A nanobody against Cx9C motif-containing protein 4

A phenylalanine on a loop between helices was the most distinctive residue of this site, offering an aromatic ring close to a glutamate and a stretch of largely nonpolar helix. The target was mitochondrial Cx9C motif-containing protein 4 from Pezizomycotina, possibly a single domain of it, and the binder was a 112-residue nanobody. All structures and binding outcomes here were predicted by computer, and none was measured.

Target sequence: MALERDLQTDPPCHPRALTGITDCLTRNGFDEAKCTRYVDALYECCQAFYKKNGDEATTVSCPKASLLRLKMEQREKAKQ

Starting nanobody: EVQLVESGGGLVQAGGSLRLSCVASGIIIGYRIMAWYRQPPGNERDWVATITPSITKYADSVKGRFTVSRDNAKNTLYLQMNSLEPEDTATYYCWDILFGIWGQGTLVTVSS

In silico complex, binder last:
């Protein structure tokens, strides 16, 4: 399960914070609009990280839990 | 809380140089995918450059004239701008793509 694997990296969620989005940007001429799915993929991992470890936990891969919630809410509304 | 604060903008003559700074707090800038964007007066924001831990990429319009770098000890991203042209006049912003965080911007005006 890819999400569980990404939660177990050092630091947690690191593959989603760098590798996928860097490959996407490189393939797409650094056009960020073509790579927004990788932002969502990071946020999924970060949400799981805080659910498992509590909001006081940290990883350099993830925004703080409060910012994460705001950004995920904003992105969910934008899909309507 | 995460903040990005740009500085170093000002008035400069065509052909001149300027170095912009983006000081970060609440993140460790050396791990980030960071970008510079600029917004010319009355226009949309244009991509200038992106830096990752392994790659730096520039827009064609600035390639060879602008250099992005970072100083991890100061948690600061830099944009060195050389051979400035009036078309480089804009408010310059740093941007963290994954955290969705902009700075407030710093104005660069290039006079002919």
């Amino acid at each position: 399960m890819a999400l569980e694997r990404d939660l177990q990296t050092d630091p947690p969620c690191h593959p989603r914070a760098l590798t996928g989005i860097t490959d996407c940007l490189t393939r797409n001429g650094f056009d960020e609009a073509k790579c927004t799915r990788y932002v969502d993929a990071l946020y999924e991992c970060c949400q799981a990280f805080y659910k498992k470890n509590g909001d006081e936990a940290t990883t350099v891969s993830c925004p703080k839990a409060s910012l994460l919630r705001l950004k995920m809410e904003q992105r969910e509304k934008a899909k309507q | 809380e995460v903040q990005l604060v740009e500085s170093g903008g000002g008035l400069v003559q065509a052909g001149g140089s300027l170095r912009l700074s983006c000081v970060a707090s609440g993140i460790i800038i050396g791990y980030r995918i960071m970008a510079w964007y600029r917004q010319p007066p009355g226009n949309e924001r244009d991509w200038v450059a992106t830096i990752t831990p392994s790659i730096t990429k520039y827009a064609d319009s600035v390639k060879g004239r602008f250099t992005v770098s970072r100083d991890n000890a100061k948690n600061t991203l830099y944009l060195q701008m050389n051979s400035l042209e009036p078309e480089d006049t804009a408010t310059y912003y740093c941007w963290d793509i994954l955290f969705g965080i902009w700075g407030q911007g710093t104005l660069v005006t290039v006079s002919s």

Numbering runs sequentially along each chain and follows no antibody scheme. In the starting model, the nanobody's framework and CDR2 met that phenylalanine, target F30, while binder Y37 and W95 hydrogen-bonded to target E32. CDR1 reached target L18 and V60, and CDR3 extended from target A17 and I21 to L67 and K71. Each variant was made from, and compared with, the baseline, the best design up to that point.

1. With K57G, the binder was predicted to outbind the starting design. The CDR2 lysine had packed against target F30, which glycine only grazed. Binder I55 gained contact with target T22, while binder I97 lost target I21. Removing the long side chain may have let CDR2 settle differently against the helix. This variant became the baseline.

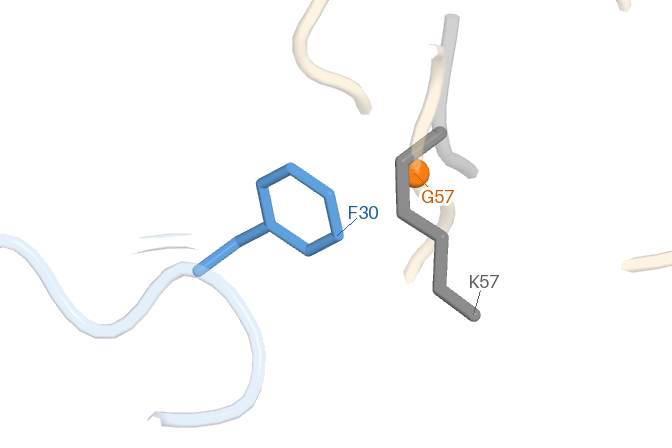
K57G beside target F30, with the old side chain in gray, the new residue in orange and the target in blue. In every panel, a dashed line is a polar contact in that particular model; a bond that most other predictions lack is treated as absent in the text.

2. In this binder, T50Y sharply reduced predicted binding. The small CDR2 threonine had rested against target F30, but with tyrosine the complex could not be modelled reliably. A second aromatic ring probably needed more room than the position offered. T50 was retained.

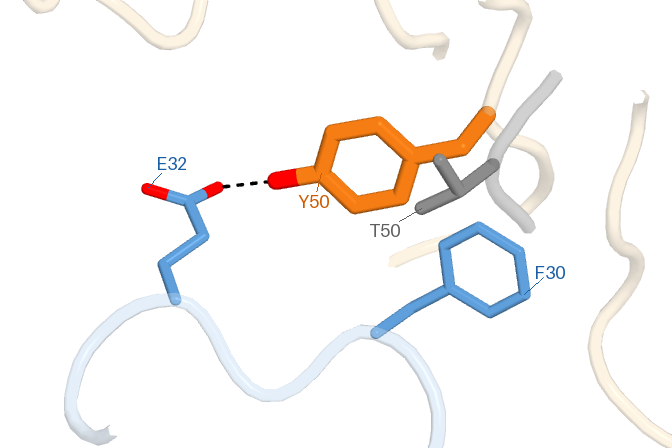
T50Y with target F30 and E32.

3. The binding outlook for T56H/I101T was likely negative. In CDR2, histidine brushed target F30 as lightly as threonine had. In CDR3, I101 had packed against target L67, and the shorter, more polar threonine found no lasting partner. Binder I97 gained target L25, but the lost nonpolar contact was a plausible cost, although the two replacements could not be separated. Neither was kept.

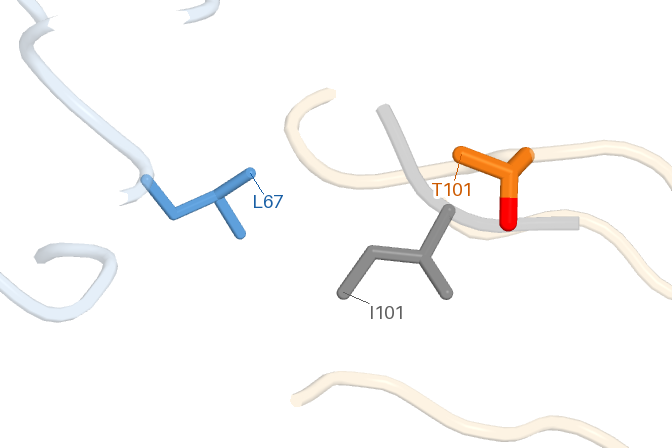
I101T with target L67.

4. For P53R/I101T, the computed effect on binding was unfavorable. Arginine preserved the CDR2 proline's contact with target L18, while T101 again failed to hold target L67. Binder I33 gained target L25, but binder L98 lost target A17 and binder F99 lost target S61. Two setbacks sharing I101T cast suspicion on that replacement without isolating it. The baseline stood.

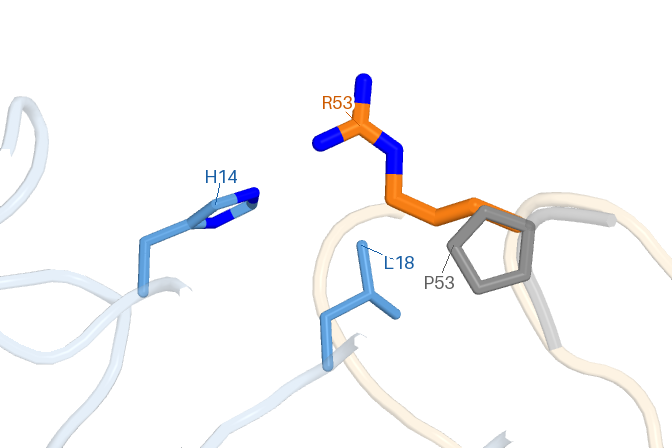
P53R with target H14 and L18.

5. With T50K included, the binder was expected to fall far short of the baseline. Lysine still packed on target F30, and added a hydrogen bond to its backbone and a salt bridge with target E32. Binder I55 also reached target T26. However, binder W95 lost its hydrogen bond to E32, suggesting that the lysine disturbed an arrangement worth more than the new bonds. Like tyrosine, it may simply have been too large, and it was discarded.

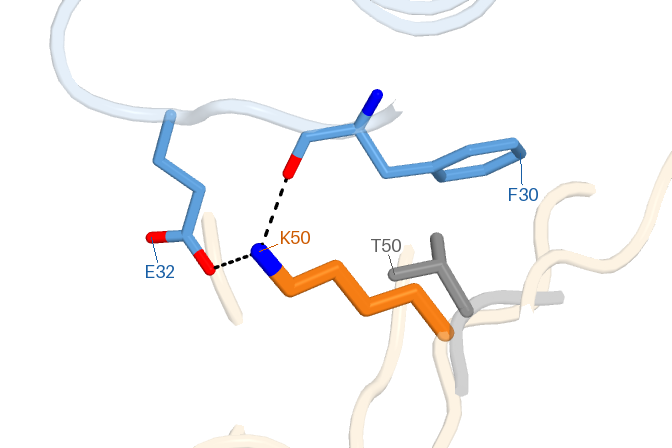
T50K with target F30 and E32.

6. G57R/F99K greatly weakened predicted binding. G57 had only skimmed target F30, whereas F99 in CDR3 had lain against the target loop at S61, C62 and P63. No dependable pose emerged for the variant. Exchanging a flat ring for a flexible, charged chain could have undone that packing, but the long side chain at 57 might also have contributed. Both were dropped.

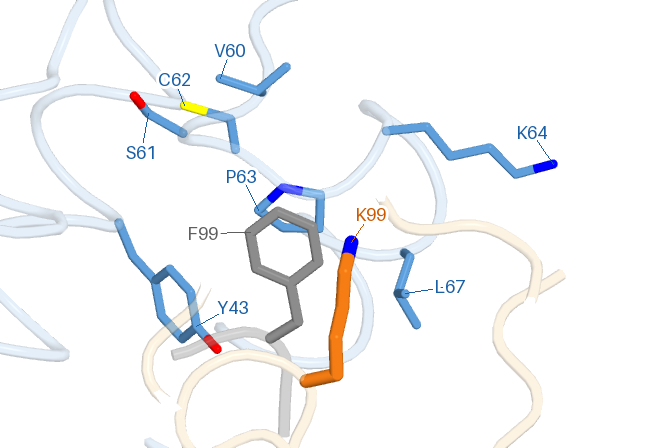
F99K with target Y43, the V60 to K64 stretch and L67.

7. For T52R/I97K, the predicted binding outlook was strongly negative. In the baseline, T52 of CDR2 packed against target T22, and I97 of CDR3 against target E32. A lysine near that glutamate might have seemed complementary, yet the variant had no convincing placement on the target. Two long cationic chains may have been hard to accommodate where compact residues had fitted. The pair was set aside.

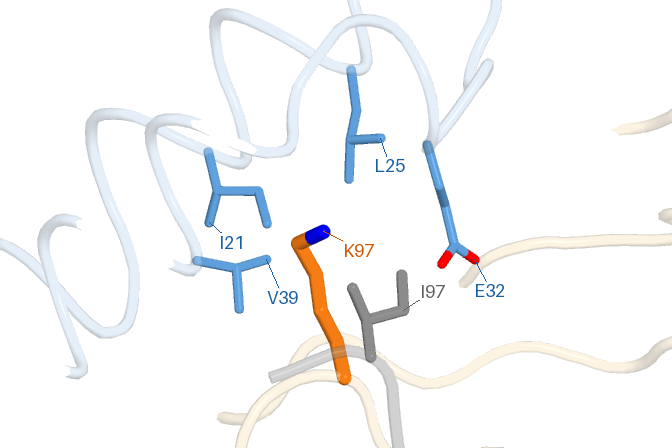
I97K laid onto the earlier design's pose, with target I21, L25, E32 and V39.

8. The modelled effect of Y31L/I33H was favorable for binding. Both positions lay in CDR1. Y31 no longer had a stable contact in the baseline, whereas leucine packed against target V60. I33 had touched only target L18; histidine packed on L18 and I21 and hydrogen-bonded to T22 and the L18 backbone. Its ring, able both to pack and to form polar bonds, appeared well matched to this mixed helical surface, though the gain belonged to the pair. Both were carried forward.

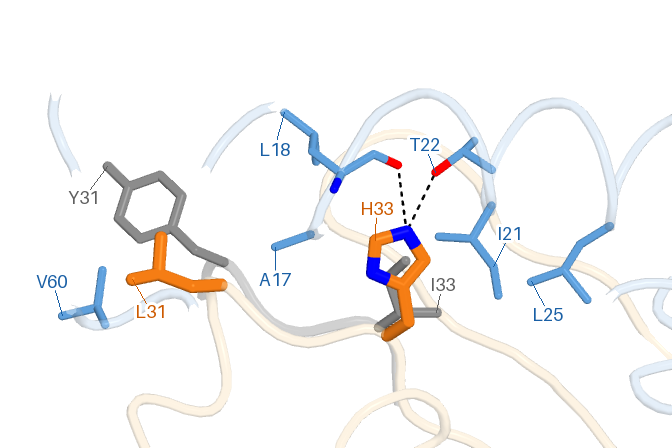
Y31L/I33H with target A17, L18, I21, T22, L25 and V60.

9. Carrying I55V/L98N, the binder was predicted to outperform the baseline. Valine in CDR2 kept target F30 but gave up target T22. In CDR3, L98 had packed among target A17, I21, V39 and L42. Asparagine retained L42 and the main-chain hydrogen bond to target Y43, and added a hydrogen bond to the A17 backbone. Binder H33 also gained packing on target T22 and L25 and a bond to the T22 backbone. An amide of roughly leucine's shape may have satisfied a backbone group in this otherwise nonpolar pocket, although neither replacement was tested alone. The pair entered the baseline.

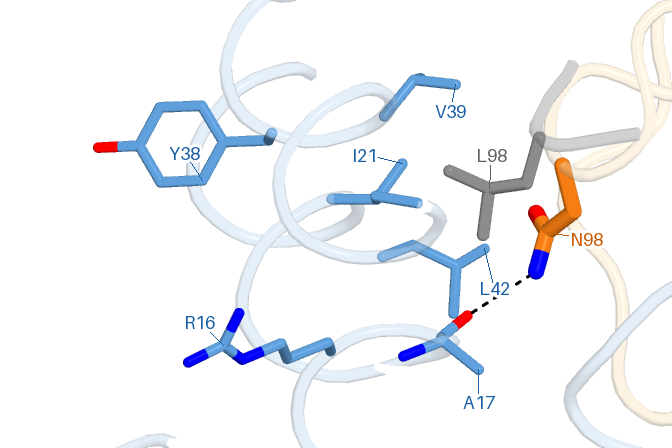
L98N with target R16, A17, I21, Y38, V39 and L42.

10. In this binder, I97S/F99Y severely reduced computed binding. I97 had packed on target E32, and F99 had covered target S61, C62 and P63 while its backbone bonded to target Y43. The variant's pose was too uncertain to read. Serine removed nonpolar bulk and tyrosine added a hydroxyl, either of which could have spoiled the fit of CDR3. Neither was adopted.

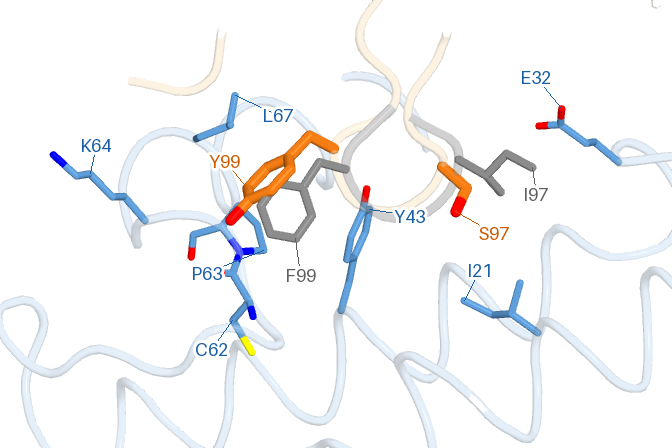
I97S/F99Y laid onto the earlier design's pose, with target I21, E32, Y43, C62, P63, K64 and L67.

11. The predicted binding outlook for T56A was positive. Threonine and alanine alike made only glancing contact with target F30 from CDR2. Binder T52 regained target T22, while binder P53 lost target L18 and binder H33 lost its bond to the L18 backbone. These small shifts did not clearly explain the improvement. A56 joined the baseline.

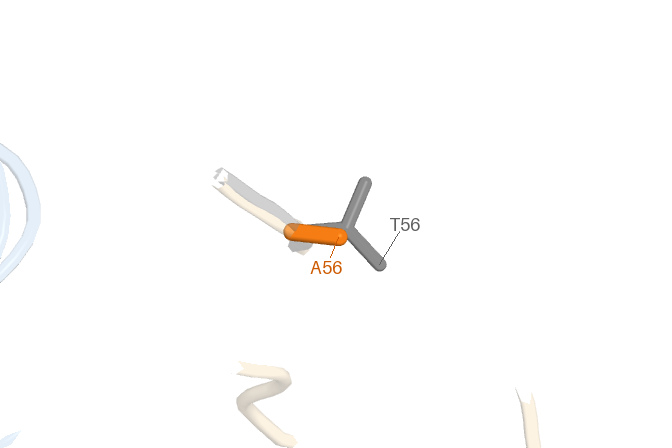
T56A, with no target residue near enough to be drawn.

12. For L31Q/F99T, the predicted effect on binding was highly unfavorable. L31 at this stage only brushed target A17 and L18, while F99 still packed along target S61 to P63. The variant yielded no trustworthy pose. Loss of the phenyl ring seemed the likelier cause, since all three variants that altered F99 had fared very poorly, but each had carried a second replacement. The baseline was unchanged.

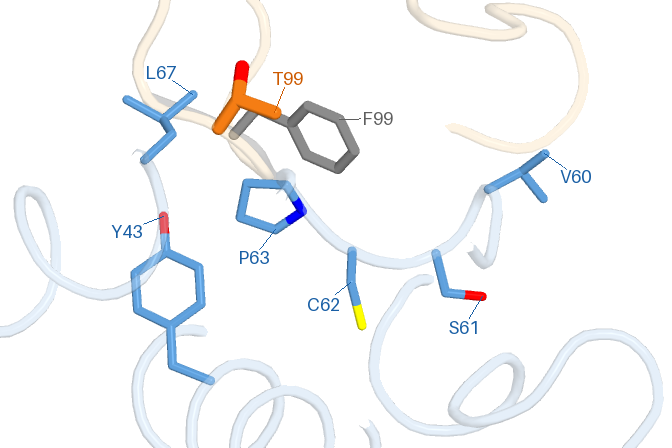
F99T with target Y43, V60, S61, C62, P63 and L67.

13. With R32H, the binder was expected to bind better than the baseline. The CDR1 arginine had hydrogen-bonded to the backbone of target V60, which histidine scarcely reached. In exchange, binder L31 packed on V60 and binder P53 returned to target L18, although binder N98 lost target L42. The shorter side chain may have allowed its neighbors to seat better, outweighing the lost bond. H32 was carried forward.

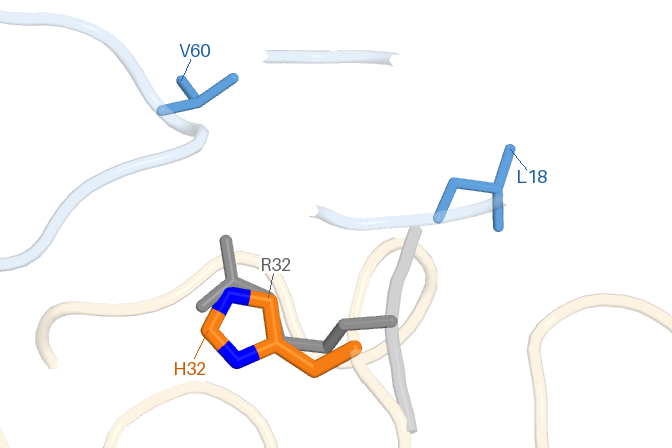
R32H with target L18 and V60.

14. V55K left predicted binding about the same. Valine had packed against target F30, and lysine lay against target T26 instead. This part of CDR2 apparently could trade one modest contact for another and tolerate a charge. V55 remained in the baseline.

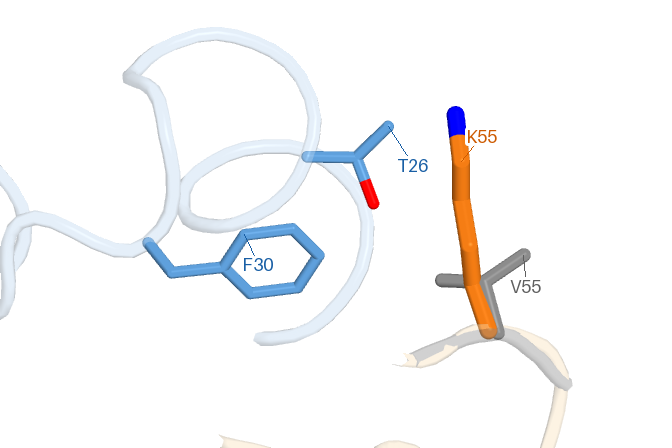
V55K with target T26 and F30.

15. The binding outlook for A56L was likely neutral. Despite its size, leucine came no more into play against target F30 than alanine had, and binder T52 lost target T22. The added nonpolar bulk seemed to find nothing to pack against, so alanine stayed.

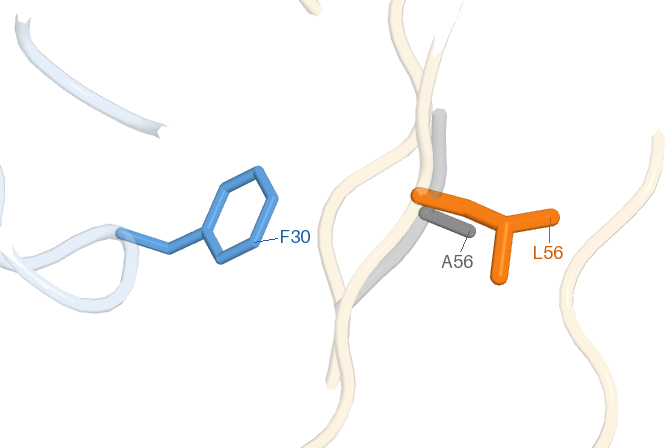
A56L with target F30.

16. The computed effect of N98V on binding was strongly unfavorable. Valine packed against target I21 and L42 and kept the main-chain bond to target Y43, but could not replace asparagine's hydrogen bond to the A17 backbone. Binder L31 lost target V60, and binder H33 lost target L25 and its bond to the T22 backbone. Since leucine had been workable here, valine's branching close to the main chain may have mattered as well as the missing amide. N98 was retained.

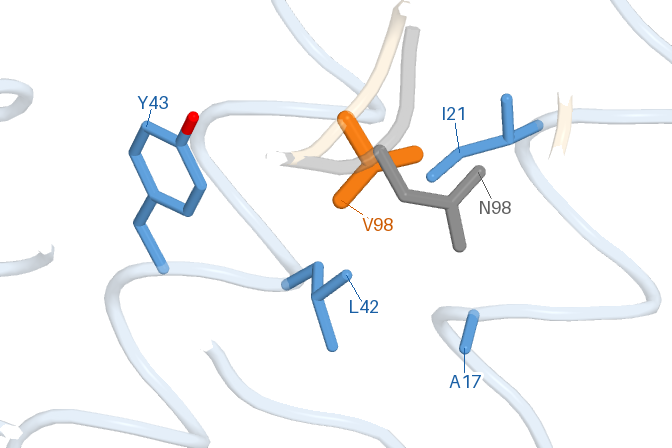
N98V with target A17, I21, L42 and Y43.

17. With L31R, the binder was predicted to track the baseline closely. Arginine packed against target V60 as leucine had, presumably through the nonpolar part of its side chain. The contact thus appeared undemanding about charge, and L31 was kept.

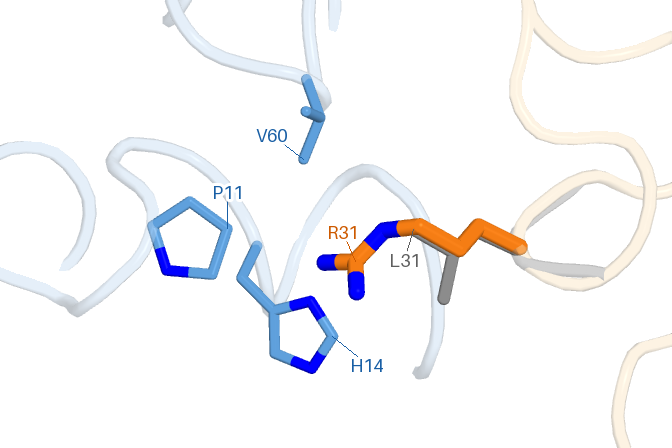
L31R with target P11, H14 and V60.

18. In this binder, H33I reduced predicted binding. Histidine had packed against target L18, I21, T22 and L25 and hydrogen-bonded to both the side chain and backbone of T22. The restored isoleucine touched only I21. This single reversal showed that histidine contributed in its own right, probably by combining broad packing with polar bonds. H33 stayed.

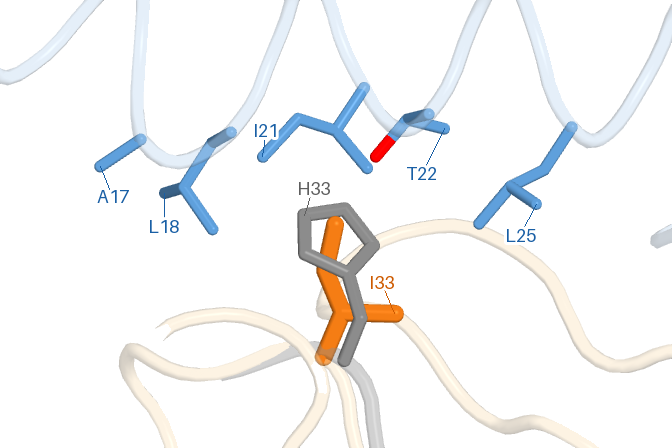
H33I with target A17, L18, I21, T22 and L25.

19. For N98H, the modelled binding outlook was markedly negative. Histidine preserved the hydrogen bonds to the target A17 backbone and to Y43, and added packing on target A17 and L42. The contacts therefore did not account for the loss. The ring may have been too bulky for a pocket that had accepted leucine and asparagine. The replacement was rejected.

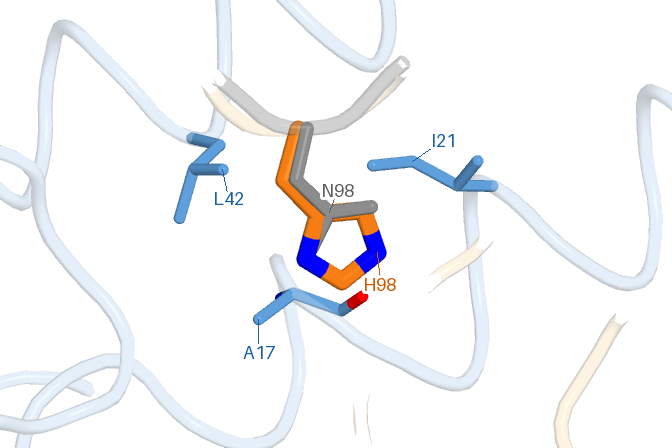
N98H with target A17, I21 and L42.

The best design overall was the baseline reached with variant 13, carrying Y31L/R32H/I33H/I55V/T56A/K57G/L98N. It was predicted to bind far better than the starting nanobody, and its interface was modelled with confidence.

Final nanobody: EVQLVESGGGLVQAGGSLRLSCVASGIIIGLHHMAWYRQPPGNERDWVATITPSVAGYADSVKGRFTVSRDNAKNTLYLQMNSLEPEDTATYYCWDINFGIWGQGTLVTVSS

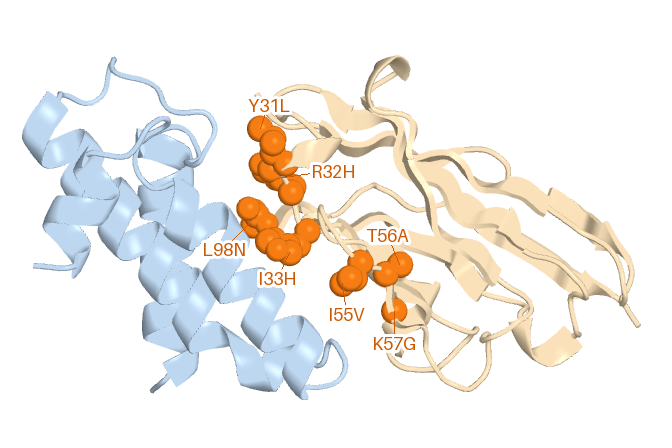
The whole final complex, with the target in pale blue, the binder in pale orange and the side chains that differ from the start as orange spheres.

Against this target, the predictions favored two precisely fitted polar residues on the helical surface: histidine at binder 33, packing from target L18 to L25 and bonding to T22, and asparagine at binder 98, bonding to the target A17 backbone. Valine and histidine were poor substitutes at 98. Around target F30, they favored a compact threonine at binder 50, alongside W47, with Y37 and W95 left free to bond to target E32. Larger side chains at 50 were best avoided, even when they offered a salt bridge.

The predictions also favored keeping CDR3 nonpolar at I97 against target E32, F99 against target S61 to P63, and I101 against target L67, although that evidence came only from paired replacements. The backbone of binder G100 added a bond to target K71. Glycine was preferred to lysine at binder 57, and histidine to arginine at 32, while 31, 55 and 56 allowed some latitude. Long cationic side chains brought no predicted gain wherever they were introduced, and additional contacts were no guarantee of improvement.